# Design review: a minibinder for a Clostridium ArsR family regulator

The starting design is an 89-residue minibinder that rests two helices and an intervening loop against an ArsR family transcriptional regulator from Clostridium. All structures and binding changes described here are computational predictions, not observations.

Target sequence: MRVNYEILNILYHMEAWSKIVAATQKEIIAALAGEKVIFTEKTIYLHLRELIRLGYVKYGIMKLNAKTYYVSAKGLEWMKEMEKKDF

Starting design: QDVLIVLDAPASSTASEIHAKLKEALKAAGLEKGSSLFIEALDNLIDFYIDFVMDGDDDGVQTRRDKKGRTTEVKVEGGNISILMKLPQ

This is the structural model for those sequences.
Amino acid sequence: MRVNYEILNILYHMEAWSKIVAATQKEIIAALAGEKVIFTEKTIYLHLRELIRLGYVKYGIMKLNAKTYYVSAKGLEWMKEMEKKDF
Amino acid sequence: QDVLIVLDAPASSTASEIHAKLKEALKAAGLEKGSSLFIEALDNLIDFYIDFVMDGDDDGVQTRRDKKGRTTEVKVEGGNISILMKLPQ
């Protein structure tokens, strides 16, 4: 839940909102690190797969054989509900 | 009560340029940047643009309707791309 929220939040603030501007896992990890949020590559990978399965994240256009990810409207709605519950 | 999204752009526009112009068009139509409706509309418009422009002929008109009653029309004519989407309120 916390890892899912942090991934969605960083994608949202990166404005990764469509297939064209989707971010790679490496870009997500770097952006999180810039906010002093550190997770292992394995943790990010597993949670991205879960977020895809839930429909909160979608695959974008591949960048040189790397998968890319962007936040969906469904994912944003989930983020807003989590914020209302005041983590 | 439809919200009308209108974009006109040269057919030579890059995908990034279209993405930026669509964001401006959504804001001009009164959608709050970063809202769920904004992001959903942007996602659908980009999907349709990719499908039509990347797979389509030089000129033509294509219309798509989704389950939520949104209709999108993309027109390529005379070196221009016109995108029109009705958003039910």

From binder helix 1, A15 lies against target I20, H19 hydrogen-bonds to target S18 and touches V21, and K23 forms a salt bridge with target E15. In the binder's loop, K33 also pairs with E15, and G34 makes a backbone hydrogen bond to target Y12.

Along binder helix 2, S36 and E40 meet target E77 and A73, respectively, while F38, I39 and L42 gather around target W17. Binder D43 engages target K58 and Y70, and I46, D47 and I50 follow the target loop from S18 to I20.

Each mutant is made from and compared with the working design, the best so far. Mutations always refer to the binder.

## 1. Positions 16 and 43

S16->D/D43->Y is predicted to be severely damaging, and no reliable pose emerges. S16 in helix 1 only grazes target I20, whereas D43 in helix 2 forms a salt bridge with target K58 and a hydrogen bond with Y70. Replacing that compact carboxylate with a neutral ring is the likelier cause, though neither mutation is tested alone.

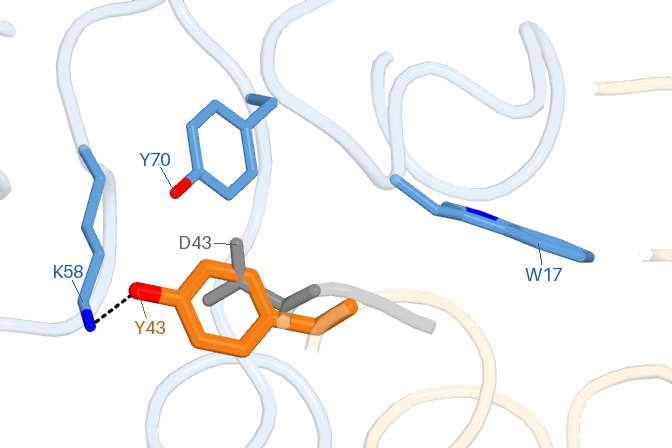
D43->Y near target W17, K58 and Y70, with the old side chain gray, the new one orange and target residues blue. Dashes in these pictures mark polar contacts in a single prediction; some don't hold up in repeat predictions, and the text doesn't count them.

## 2. Positions 46 and 47

I46->M/D47->S is expected to enhance affinity. Both sit in helix 2. M46 covers target S18 and I20 as isoleucine did, while S47 gives up the salt bridge to target K19 and only brushes K19 and Y70. Binder K23 also loses its bridge to target E15. Flexible methionine may fit the target loop better, but the contacts do not explain the gain. This becomes the working design.

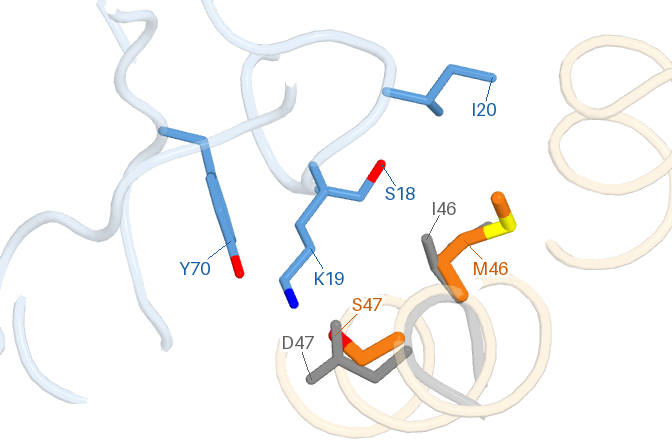
I46->M/D47->S beside target S18, K19, I20 and Y70.

## 3. Positions 15 and 47

For A15->M/S47->W, the predicted effect is strongly negative. Both larger residues add contacts: M15 reaches target I20 and I61, and W47 lies against target K19 and hydrogen-bonds to Y70. However, binder L42 loses target W17, and M46 loses target S18. The added bulk may pry helix 2 from its seat. Neither mutation is kept.

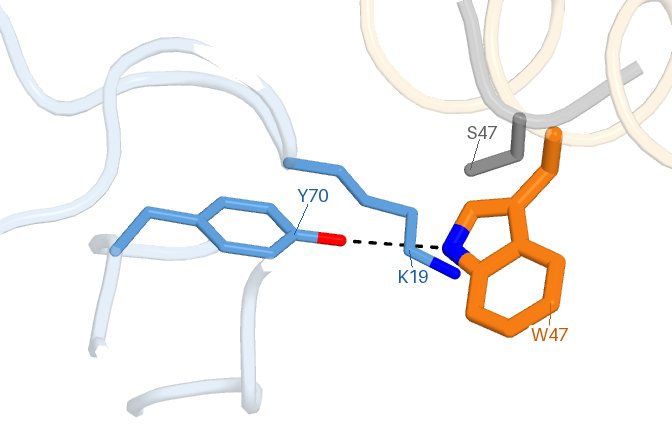
S47->W beside target K19 and Y70.

## 4. Positions 19, 27, 43 and 53

H19->R/K27->S/D43->E/V53->L is far less likely to bind, by the model, which cannot place it with confidence. K27 and V53 had no lasting target contact, but H19 hydrogen-bonded to target S18, and D43 to target Y70. Glutamate keeps the negative charge, so its extra length may be unsuitable, although the long arginine at 19 could equally be responsible.

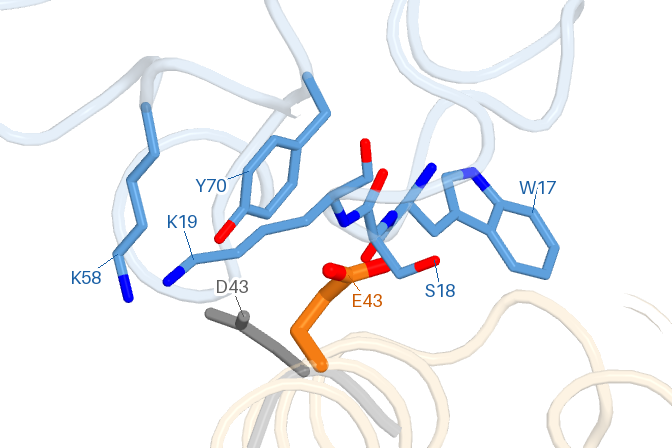
D43->E, overlaid on the working design's pose, with target W17, S18, K19, K58 and Y70.

## 5. Positions 15, 19, 62 and 65

A15->P/H19->N/Q62->L/R65->E is predicted to be tolerated, with essentially no change. P15 sits more fully against target I20, and N19 keeps the hydrogen bond to target S18 while letting go of V21. The two strand positions stay off the interface. Binder K23 regains target E15, but binder E40 and I50 lose target A73 and K19, respectively. These changes may cancel, and the working design stays.

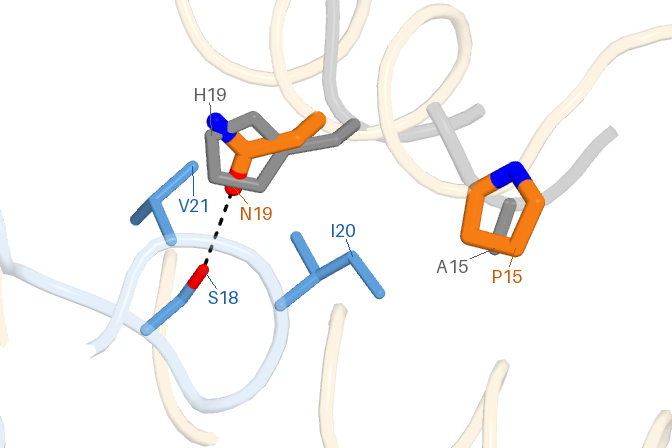
A15->P/H19->N beside target S18, I20 and V21.

## 6. Positions 23, 36, 40 and 43

K23->L/S36->T/E40->Q/D43->I is expected to reduce affinity sharply and yields no dependable pose. K23 was only just touching target E15, while S36 and E40 rested on target E77 and A73. Isoleucine at 43 can neither pair with target K58 nor hydrogen-bond to Y70. Three different replacements of D43 now coincide with a lost pose, which implicates it without isolating it.

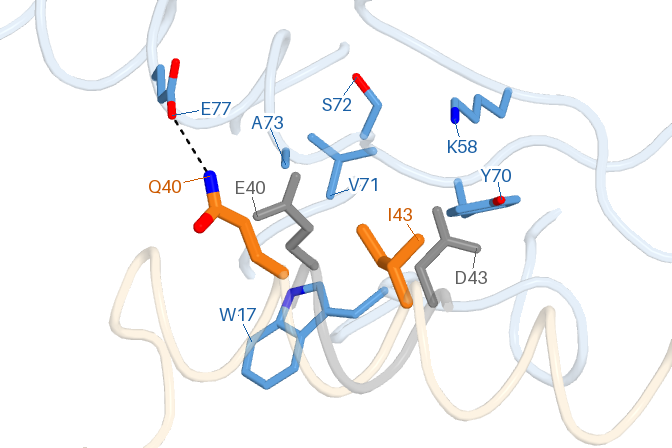
E40->Q/D43->I with target W17, K58, Y70, V71, S72, A73 and E77.

## 7. Positions 15, 38, 39 and 50

The predicted effect of A15->Y/F38->N/I39->L/I50->M is heavily negative, with no convincing complex. F38 lay against target W17, and I39 against target Y12, W17 and A73. Polar asparagine and differently branched leucine plausibly spoil this hydrophobic fit. Tyrosine also adds bulk near target I20, and methionine alters the residue that met target K19, so the blame cannot be assigned.

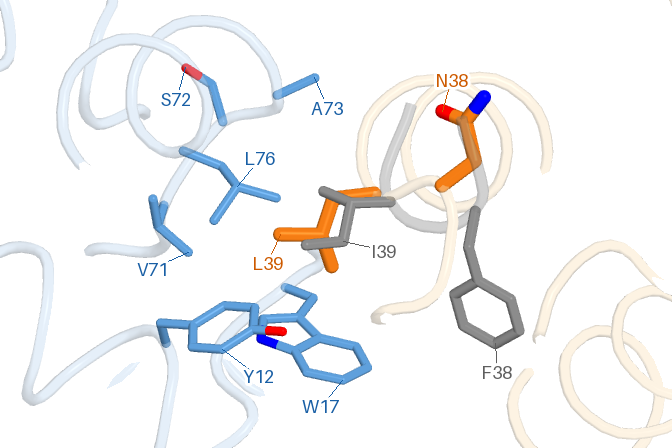
F38->N/I39->L, overlaid on the working design's pose, with target Y12, W17, V71, S72, A73 and L76.

## 8. Positions 16, 36, 40 and 45

S16->K/S36->V/E40->D/L45->M is predicted to be advantageous. The clearest change is early in helix 2, where serine touched only target E77 and V36 now meets L76, E77 and K80. Valine's nonpolar branches probably suit the leucine and the hydrocarbon stems of the charged residues.

D40 retains target A73, K16 skims target I20, M45 makes no stable target contact, and binder K23 recovers its bridge to target E15. No single mutation can take the credit, and all four enter the working design.

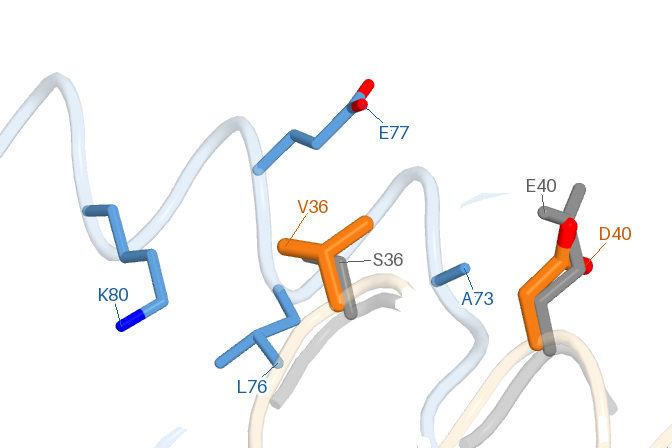
S36->V/E40->D beside target A73, L76, E77 and K80.

## 9. Positions 33, 34 and 39

K33->R/G34->W/I39->H is much less likely to bind, by the model, and has no well-defined pose. K33 paired with target E15 and leaned on W17, G34 bonded through its backbone to target Y12, and I39 nestled among target Y12, W17 and L76. Tryptophan may prevent a loop shape that glycine allows, and histidine brings polarity into a hydrophobic patch.

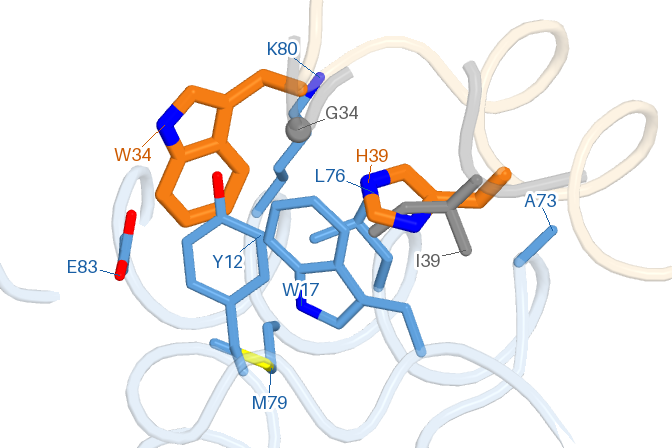
G34->W/I39->H with target Y12, W17, A73, L76, M79, K80 and E83.

## 10. Positions 3, 15 and 19

For V3->I/A15->P/H19->N, the predicted effect is positive, and all three mutations join the working design. P15 rests on target I20 as alanine did. N19 keeps target S18 and I20 but releases V21, and I3 in strand 1 is off the interface.

Proline may steady the start of helix 1, though the contacts show no clear reason for the gain. The same helix mutations brought no net benefit in mutant 5, so the accompanying mutations or the changed background seem to matter.

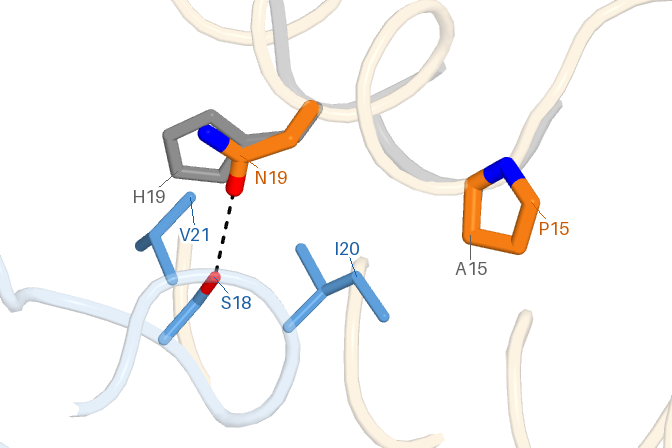
A15->P/H19->N with target S18, I20 and V21.

## 11. Positions 23, 34, 35 and 42

K23->D/G34->L/S35->D/L42->Y is predicted to be highly damaging, leaving no credible pose. Aspartate at 23 puts a like charge where lysine paired with target E15. The loop loses the glycine bonded to target Y12 and gains a charge at 35, which lightly touched target L76. Tyrosine at 42 may crowd target W17. Any of these could contribute.

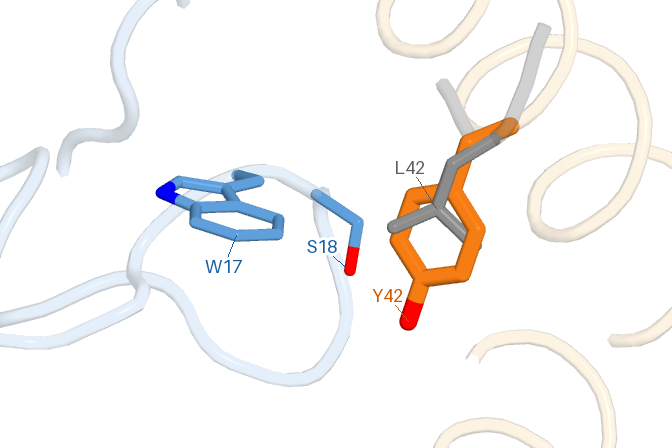
L42->Y beside target W17 and S18.

## 12. Positions 8, 50 and 85

D8->I/I50->V/M85->Q is expected to reduce affinity greatly. The pose shifts, and binder N19 loses target I20. V50 keeps faint contact with target I20 and I61 but no longer reaches K19. Strand positions 8 and 85 make no steady target contact before or after, so they may act through the binder's fold.

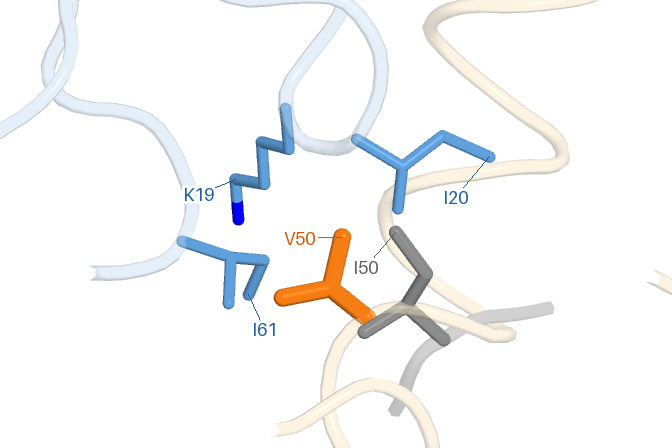
I50->V near target K19, I20 and I61.

## 13. Positions 16, 23, 35 and 50

K16->M/K23->M/S35->N/I50->V has a large negative predicted effect. Nonpolar contact grows, with M16 on target I20 and V21, M23 on target W17, and V50 on target I20 and I61. N35 just reaches target L76 and K80. However, position 23 gives up its salt bridge to target E15, and binder G34 loses its hydrogen bond to target Y12. Since mutant 2 improved despite losing that bridge, a disturbed loop is the more plausible explanation.

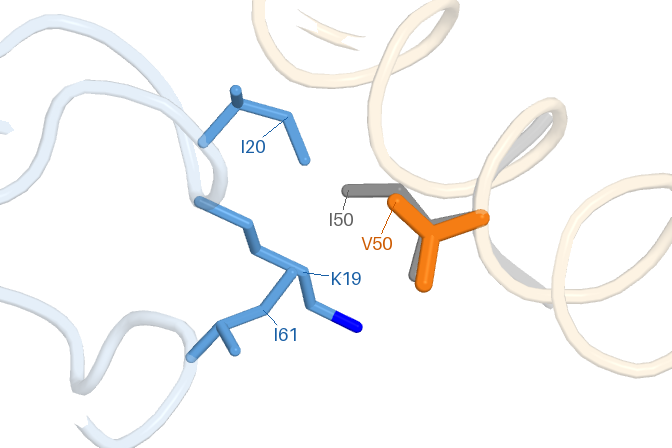
I50->V alongside target K19, I20 and I61.

## 14. Positions 5 and 62

By the model, I5->V/Q62->M is far less likely to bind, and its placement is uncertain. Neither strand residue had a lasting target contact, so the interface offers no explanation. Position 62 accepted leucine in mutant 5, which hints that shortening I5 may weaken the binder's own packing.

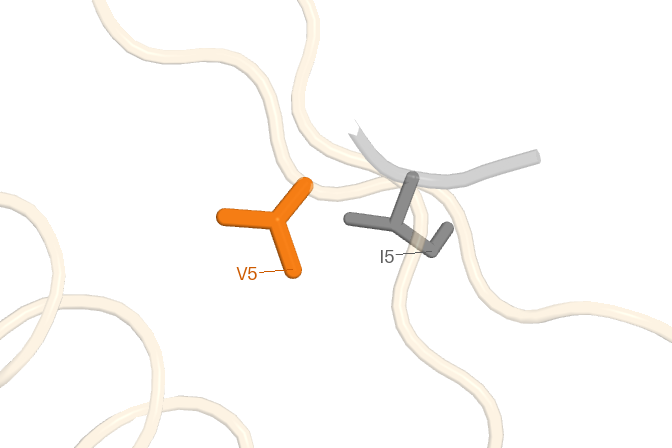
I5->V, overlaid on the working design's pose, with no target residue close enough to draw.

## 15. Positions 19, 33, 35 and 50

N19->S/K33->V/S35->V/I50->F is predicted to be very damaging, and no trustworthy pose is found. Serine may be too short to reach target S18 as histidine and asparagine do. Valine at 33 cannot pair with target E15. Positions 35 and 50, previously in light contact with target L76 and the I20 region, both grow bulkier. These effects cannot be separated.

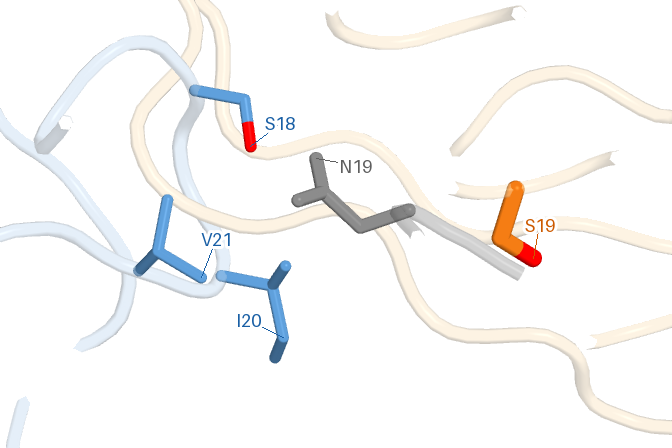
N19->S, overlaid on the working design's pose, with target S18, I20 and V21.

## 16. Positions 1, 50 and 86

Q1->N/I50->V/K86->R is predicted to be neutral and is not carried forward. Positions 1 and 86 stay clear of the target. V50 settles on target I20, which gains contact with binder M54 and loses it with binder N19. Valine at 50 thus appears tolerable, pointing to its companion mutations as the trouble in mutants 12 and 13.

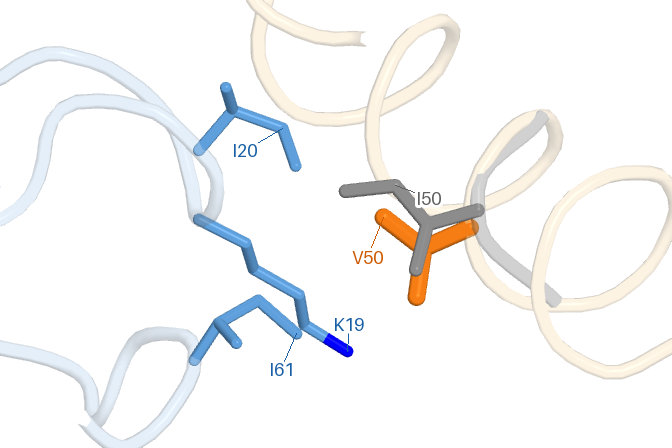
I50->V with target K19, I20 and I61.

## The resulting design

Mutant 10 is the best overall, with a confidently modelled interface and much better predicted binding than the start. It carries V3->I/A15->P/S16->K/H19->N/S36->V/E40->D/L45->M/I46->M/D47->S.

Its sequence: QDILIVLDAPASSTPKEINAKLKEALKAAGLEKGSVLFIDALDNMMSFYIDFVMDGDDDGVQTRRDKKGRTTEVKVEGGNISILMKLPQ

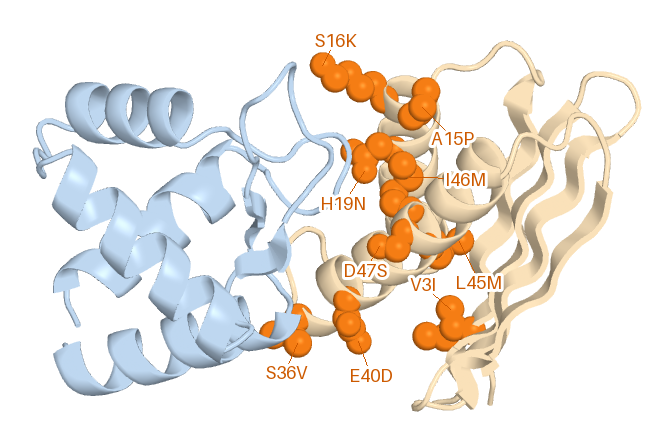
The whole final complex, with the target pale blue, the binder pale orange and side chains that differ from the start as orange spheres.

## What this target wants

The predictions favor hydrophobic cover for target W17 from binder F38, I39 and L42, with I39 also meeting target Y12 and L76. They favor a small nonpolar V36 against target L76, E77 and K80, a short D40 over target A73, and M46 along target S18 and I20. From helix 1, compact P15 suits target I20, and N19 supplies a hydrogen bond to target S18.

The polar contacts to preserve are binder D43 with target K58 and Y70, the G34 backbone with target Y12, and K33 with target E15. Lysine at 23 is also favored, although its bridge to E15 comes and goes. A salt bridge to target K19 appears dispensable.

The predictions argue against replacing D43, altering the binder loop at 33 to 35, putting polar residues at 38 or 39, or adding bulk at 15, 42 or 47. Extra contacts can come at the expense of existing ones, and even strand mutations away from the interface can be costly. Because every mutant combines changes, these preferences remain inferences.